A tyrosine on a strand of the target, a DUF2513 domain-containing protein from Bacillus, marks a site that also includes a largely polar stretch of strand, helix and loop.

Target sequence: MKLNRDCMRDVLLTVEEEVGFKDRVSIQTLHTFSRLKEYKLVDIFYCVEKLTEAGFIKGITYKGGADVSELTFEGHEFIESIRDDDVWNKTKNELGKVGGATLPIIVELATSFLKTKLGLPV

Starting design, a 65-residue minibinder: SEEEKYEAARAILRAFDKFMSEQLRLFRENAGRTGASEEDFEEFRYQLSQQEQELYEDLQRLLNQ

Folding the sequences together gives this model.
């Protein structure tokens, strides 16, 4: 499976923007953020795997999913180099060859919250 | 609005992420008393991840209406 490099960059940017100190976020939650919602979940999962292996993010992969916490120091350093689009496009050219919800309580809350937000009967 | 729907879905999934983290922490804390193995932990994590996937799929269906 080929690494989508724009997805990789957007994962890093999303983790920096949305994953707080001592926070943990599933790939399902990551997928809902504006930078990531247009990618396939499988591409996000693969990016998370590879970024974890590379030591740019703190992540745990398991059967059926992955959780992501903060960027590592190396991740912070790397993201600064790719934040600029010209640098990013050059980076992609060099990389041209890269690869790796309590159910009762939360579901009830989820259903109730969404019904309220959408104006549906509770 | 579309943005409000995504924000709601995100909040729900973030709440589930926190629930999962707490459940996994409690499983680890109790493992000595229960005799639970690493295999038991991984199965528990897998079951929670399946529940989240089901929730995620439900939310995606709602977002596409």
């Amino acid at each position: 499976m080929k690494l989508n490099r724009d997805c990789m960059r957007d994962v890093l940017l999303t983790v920096e923007e949305e994953v707080g100190f001592k926070d943990r976020v599933s790939i399902q939650t990551l997928h809902t953020f504006s930078r990531l919602k247009e990618y396939k979940l499988v591409d996000i999962f693969y990016c998370v795997e590879k970024l974890t292996e590379a030591g740019f993010i703190k992540g745990i992969t398991y059967k059926g999913g992955a959780d992501v916490s903060e960027l590592t120091f190396e991740g912070h350093e790397f993201i600064e180099s790719i934040r600029d689009d010209d640098v990013w496009n050059k980076t992609k050219n060099e990389l041209g060859k890269v690869g790796g919800a309590t159910l009762p309580i939360i579901v009830e809350l989820a259903t109730s919250f969404l019904k309220t937000k959408l104006g549906l009967p509770v | 609005s579309e943005e409000e729907k995504y924000e709601a879905a995100r909040a729900i999934l973030r709440a589930f992420d926190k629930f999962m983290s707490e459940q996994l922490r409690l499983f680890r804390e109790n493992a000595g008393r229960t005799g639970a193995s690493e295999e038991d932990f991984e199965e528990f994590r897998y079951q929670l991840s399946q529940q989240e996937q089901e929730l995620y799929e439900d939310l995606q269906r709602l977002l596409n209406q």

All structures and binding changes described here are computed, not measured at the bench. Each variant is built on and compared with the reference, the best design so far, which is initially the starting design.

## Variant 1

Consider A to I at position 15, S to E at position 21 and Q to M at position 51. Predicted affinity is lowered, and the edits are dropped. On the binder's first helix, A15 grazes target I106 and S21 grazes target R24, while Q51 on the second helix has no stable partner. The variant cannot be placed reliably on the target, and no single edit can be blamed.

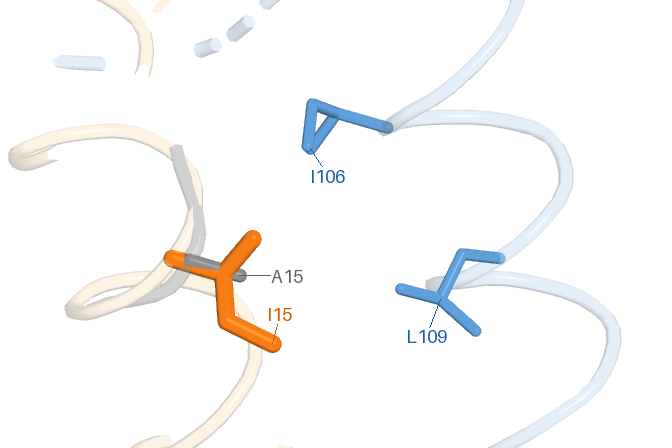
A to I at position 15, overlaid on the reference pose near target I106 and L109, with the old side chain gray, the new one orange and target residues blue. Throughout, dashed lines are the polar contacts of just the one model drawn; the description keeps to bonds found in a majority of the models.

## Variant 2

Binding is evaluated for R to H at position 10, which is predicted neither to help nor to hurt. Like arginine, histidine hydrogen-bonds to target T32 and lies against T32 and F33, which may explain the tolerance. It lacks the bond to the T32 backbone, and in the shifted pose binder R14 loses its bond to the target E18 backbone. R10 stays.

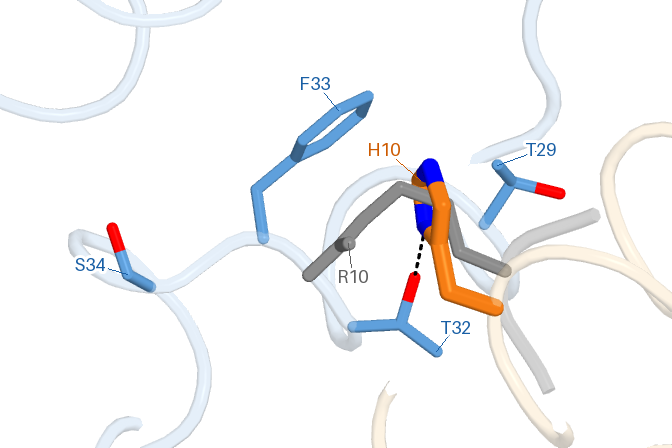
R to H at position 10, beside target T32 and F33.

## Variant 3

The variant with R to Y at position 10, F to V at position 16 and D to T at position 17 is predicted to bind less strongly and is set aside. In the reference, binder D17 hydrogen-bonds to target S26 and T29, R10 engages target T32, and F16 has no consistent contact. Disturbing these polar bonds could be costly, but the variant's pose is uncertain and the edits are not separated.

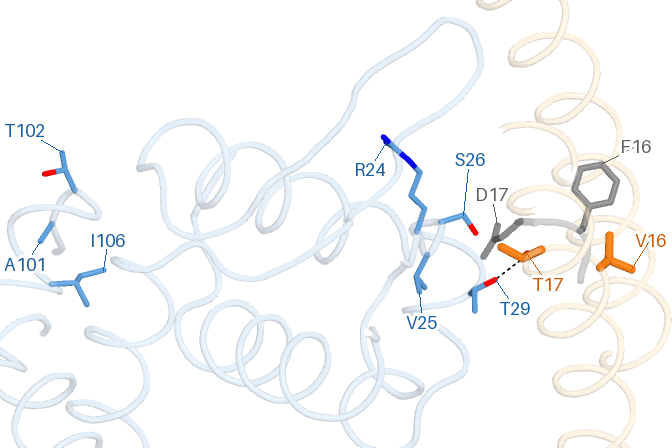
D to T at position 17 and F to V at position 16, with target S26, T29 and I106.

## Variant 4

Carrying Y to R at position 6, S to E at position 21 and L to F at position 55, the binder is impaired in modelled binding, so the reference stands. Binder Y6 rests against target K37, where an arginine might be repelled. Binder S21 only brushes target R24, and L55 has no lasting contact. No dependable pose is available to test the repulsion idea.

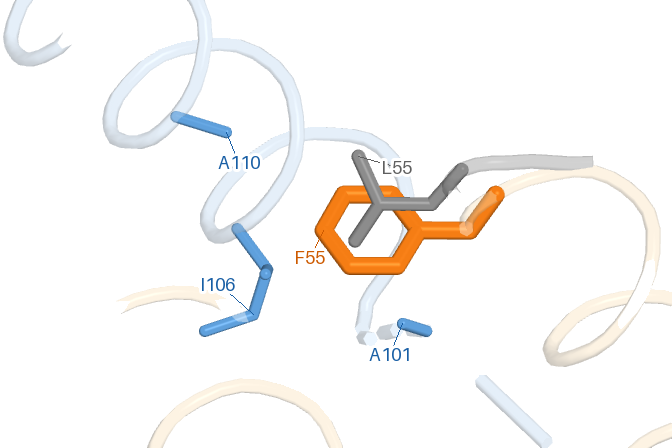
L to F at position 55, overlaid on the reference pose near target A101, I106 and A110.

## Variant 5

For predicted binding, K to Q at position 5 is detrimental, and K5 is retained. This first-helix lysine leans on target L118. Glutamine has a shorter hydrocarbon stem and no charge, and either difference could matter, but its contacts cannot be assigned with confidence.

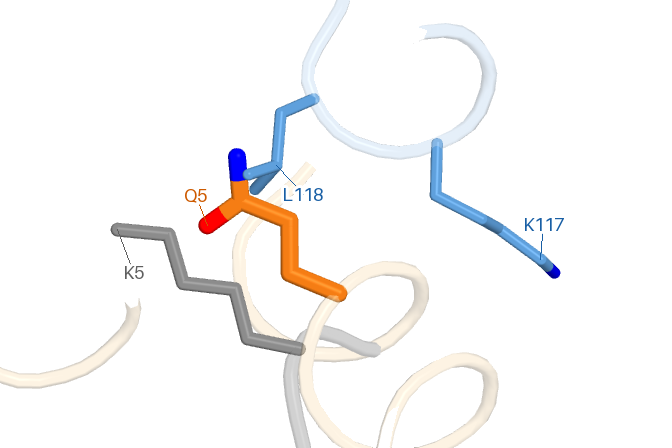
K to Q at position 5, overlaid on the reference pose beside target K117 and L118.

## Variant 6

The computed effect of L to V at position 13 is a reduction in binding, so L13 stays. The leucine sits against target T29. Valine is shorter, branches nearer the backbone and is less suited to a helix, so it may lose reach or unsettle the first helix. The variant's placement is unresolved.

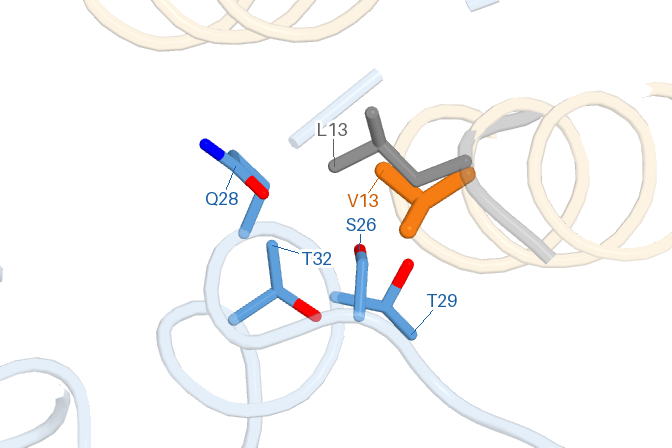
L to V at position 13, overlaid on the reference pose near target Q28 and T29.

## Variant 7

Consider A to K at position 11. Predicted affinity is raised, and this variant becomes the reference. Neither residue makes a persistent target contact, so direct interactions do not explain the gain. The pose shifts, however, bringing binder Y6 against target T32 and binder R14 against target T29, which suggests an indirect effect on how the first helix sits.

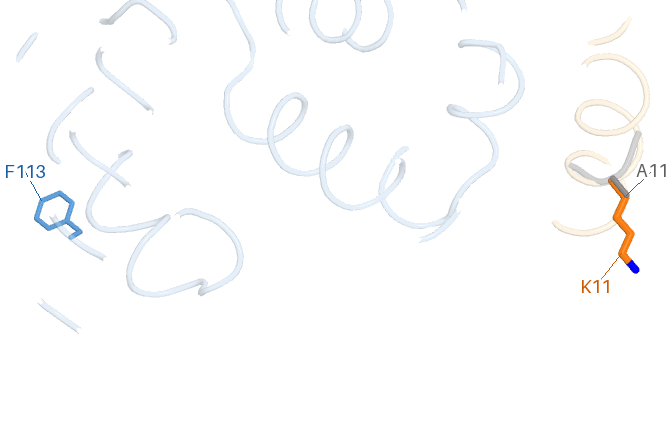
A to K at position 11, with target F113.

## Variant 8

Binding is evaluated for S to A at position 49, which is predicted to hurt it severely. S49, on the binder's second helix, lies against target Y62, the strand tyrosine. Alanine removes only a hydroxyl, yet no reliable pose emerges. The serine has no modelled hydrogen bond to the target, so its contacts leave the large loss unexplained. The reference is unchanged.

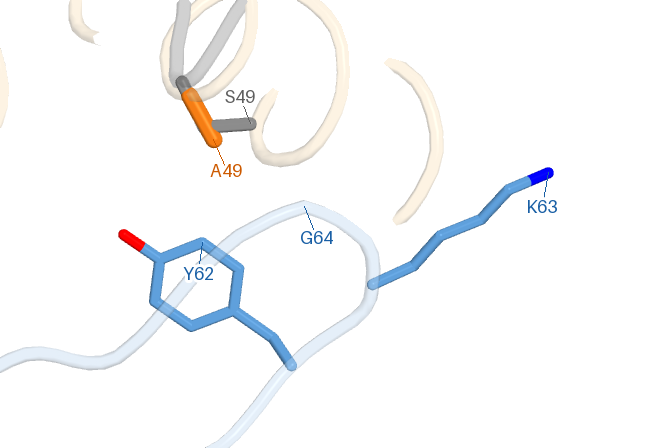
S to A at position 49, overlaid on the reference pose beside target Y62, K63 and G64.

## Variant 9

The variant with E to P at position 2, R to K at position 10 and Q to D at position 53 is expected to bind far less strongly and is discarded. In the reference, binder E2 skims target K37, R10 bonds to the target T32 backbone, and Q53 bonds to target Q28. Lysine lacks arginine's broad hydrogen-bonding head, and aspartate may fall short of Q28, but with combined edits and an uncertain pose the cause remains open.

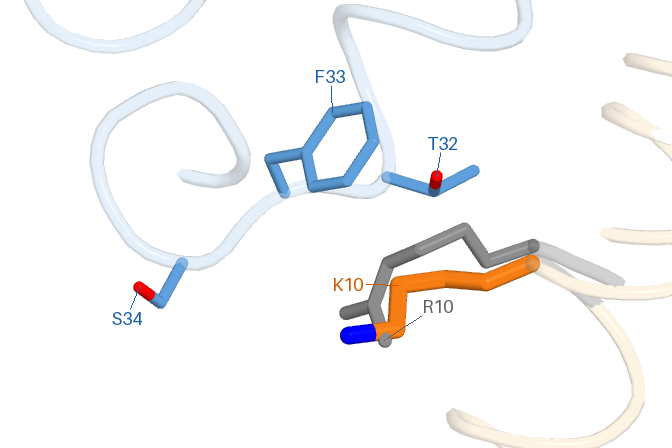
R to K at position 10, overlaid on the reference pose near target T32 and F33.

## Variant 10

Carrying M to K at position 20, the binder is improved in predicted binding, and K20 joins K11 in the reference. Methionine simply rests on target Y62, whereas lysine hydrogen-bonds to it and forms a salt bridge with target D67. A long side chain with a positive tip appears to suit this hydroxyl and carboxylate pair. Elsewhere, binder R10 regains a hydrogen bond to target T32, and binder E52 now lies near the similarly charged D67.

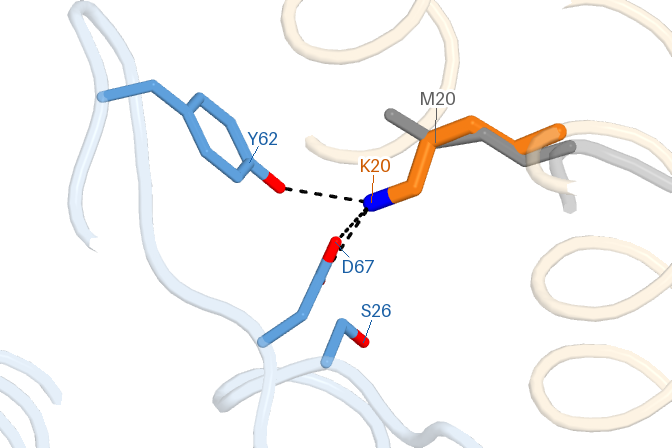
M to K at position 20, with target S26, Y62 and D67.

## Variant 11

For modelled binding, combining Y to R at position 6, R to D at position 10 and Y to L at position 56 is strongly detrimental, and none is kept. Binder Y56 nestles among target Q28, H31 and L41 and makes a hydrogen bond to H31 that a leucine side chain cannot supply. The other edits remove a ring from target T32 and K37 and reverse the charge beside target F33. Any of these could contribute, and the variant has no trustworthy pose.

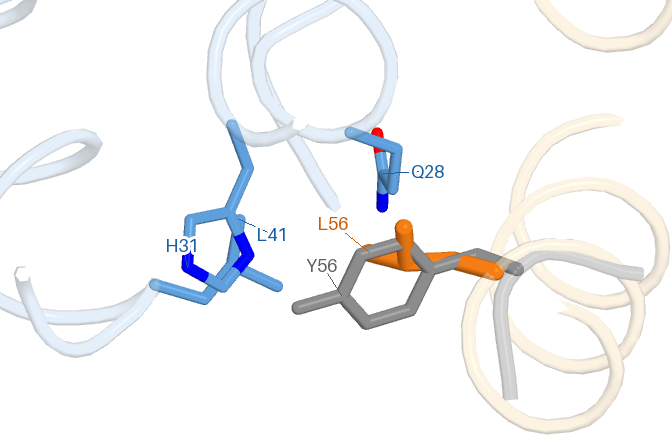
Y to L at position 56, overlaid on the reference pose among target Q28, H31 and L41.

## Variant 12

The predicted effect of S to K at position 49 is a large reduction in binding, and the edit is rejected. The small serine already touches target Y62, so lysine may be too long for the space and may also be repelled by target K63. Both ideas are tentative, since the variant cannot be positioned reliably.

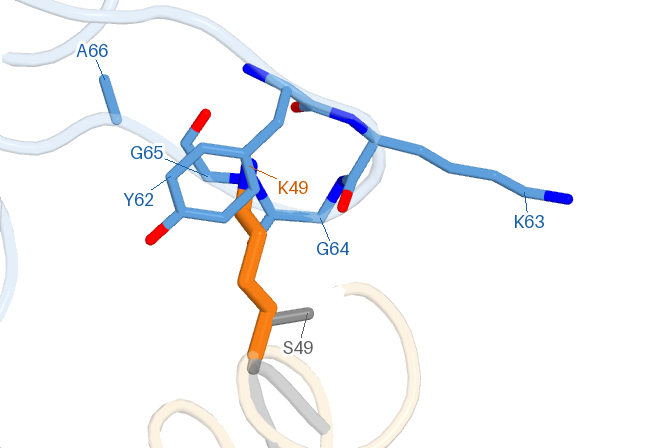
S to K at position 49, overlaid on the reference pose beside target Y62, K63 and G64.

## Variant 13

Consider R to Y at position 10 on its own. Computed affinity is sharply lowered, and R10 remains. Tyrosine lies against target T29 and F33 but gives up all hydrogen bonding to target T32. New contacts elsewhere, including binder L13 and E52 against target Q28, apparently do not compensate. Together with the tolerated histidine, this suggests that position 10 needs a polar link to T32.

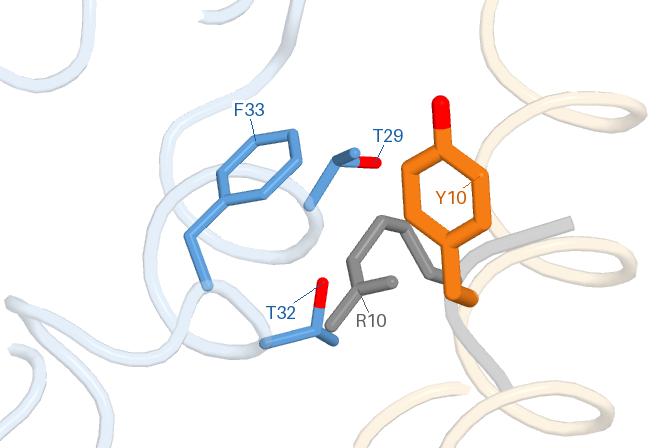
R to Y at position 10, with target T29, T32 and F33.

## Variant 14

Binding is evaluated for S to A at position 49, E to Q at position 52 and L to I at position 63, which together are predicted to help. All three enter the reference. Binder A49 fits against target G64 as well as Y62. Binder Q52 keeps glutamate's hydrogen bond to target S26, touches target Q28 and removes a negative charge from beside target D67. Position 63 has no regular contact before or after, while binder L13 gains packing with Q28 and a backbone hydrogen bond to target T29.

Relief of charge repulsion is a plausible contributor, although no variant isolates it. The alanine edit alone was very unfavorable in a reference lacking K20, so its effect seems to depend on the surrounding sequence.

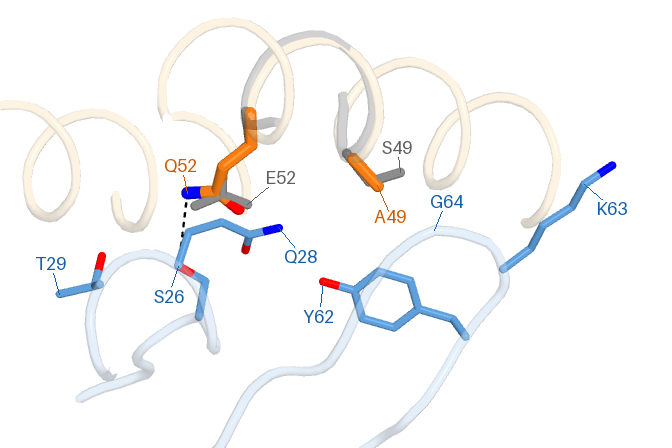
S to A at position 49 and E to Q at position 52, with target S26, Q28, Y62 and G64.

## Variant 15

The variant with R to N at position 10 is predicted to bind about as strongly as the reference, which keeps R10. Asparagine loses the bond to the target T32 backbone but still hydrogen-bonds to T32 and touches target F33. As with histidine, these contacts appear sufficient without arginine's length or charge. Binder R14 also gains a bond to the target E18 backbone.

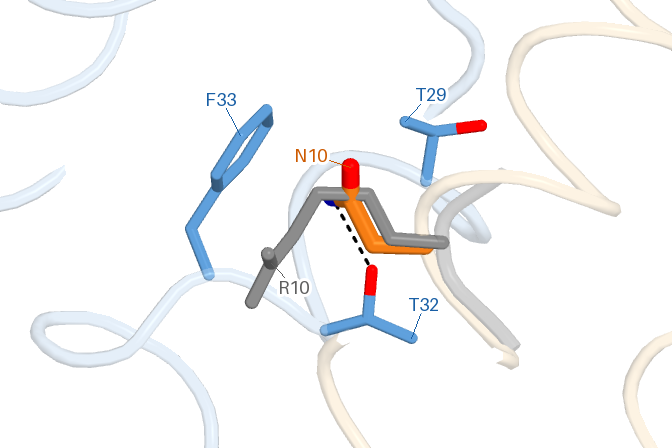
R to N at position 10, with target T29, T32 and F33.

## Variant 16

Carrying D to H at position 17, the binder is greatly impaired in predicted binding, so D17 stays. The aspartate tucks against target V25 and S26 and hydrogen-bonds to S26, its backbone and T29. Histidine instead meets target R24 and bonds to target D67, and the backbone bond from binder L13 to T29 disappears. The ring probably cannot reproduce the network of a compact carboxylate.

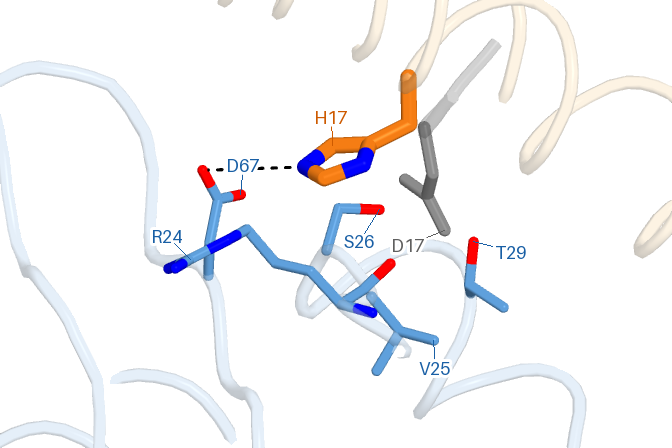
D to H at position 17, with target R24, S26, T29 and D67.

## Variant 17

For computed binding, D to Y at position 17 is highly detrimental and is not adopted. Tyrosine lies against target R24 and D67 and makes none of aspartate's hydrogen bonds. Binder L13 and R14 both lose contact with target T29, a loss that a new salt bridge from binder E2 to target K37 does not appear to offset. A bulky ring again seems to loosen this part of the first helix from the target.

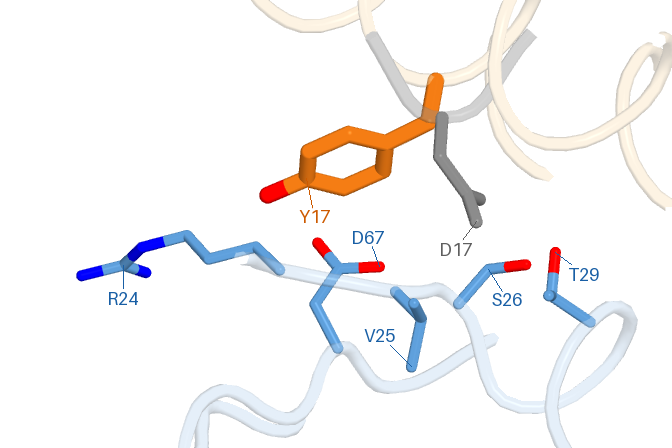
D to Y at position 17, with target R24, S26, T29 and D67.

## The final design and the target's preferences

The best design overall is variant 14, which is predicted to bind far better than the start and differs from it by K11, K20, A49, Q52 and I63.

Final sequence: SEEEKYEAARKILRAFDKFKSEQLRLFRENAGRTGASEEDFEEFRYQLAQQQQELYEDLQRLINQ

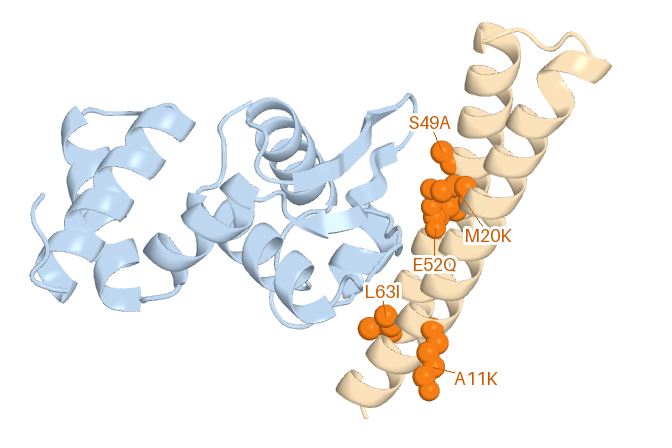
The final complex, with the target pale blue, the binder pale orange and side chains that differ from the start as orange spheres.

On the binder's first helix, the predictions favor aspartate at position 17 to hydrogen-bond with target S26 and T29, leucine at 13 against target Q28 and T29, and lysine at 20 to reach target Y62 and D67. Position 10 does best with a side chain that bonds to target T32 while touching F33, as arginine, histidine and asparagine do. Binder Y6 adds packing, and R14 forms a salt bridge with target D23. Lysine is preferred to glutamine at 5 and, apparently indirectly, to alanine at 11.

On the second helix, the favored design sets a small residue at 49 against target Y62 and G64, with binder R45 and Y46 alongside. Neutral glutamines at 52 and 53 bond to target S26 and Q28, respectively, and tyrosine at 56 both packs and bonds at target H31, although these three positions are varied only in combinations. The predictions argue against rings at 17, tyrosine at 10, valine at 13 and lysine at 49, and they support alanine at 49 only in the company of K20, Q52 and I63.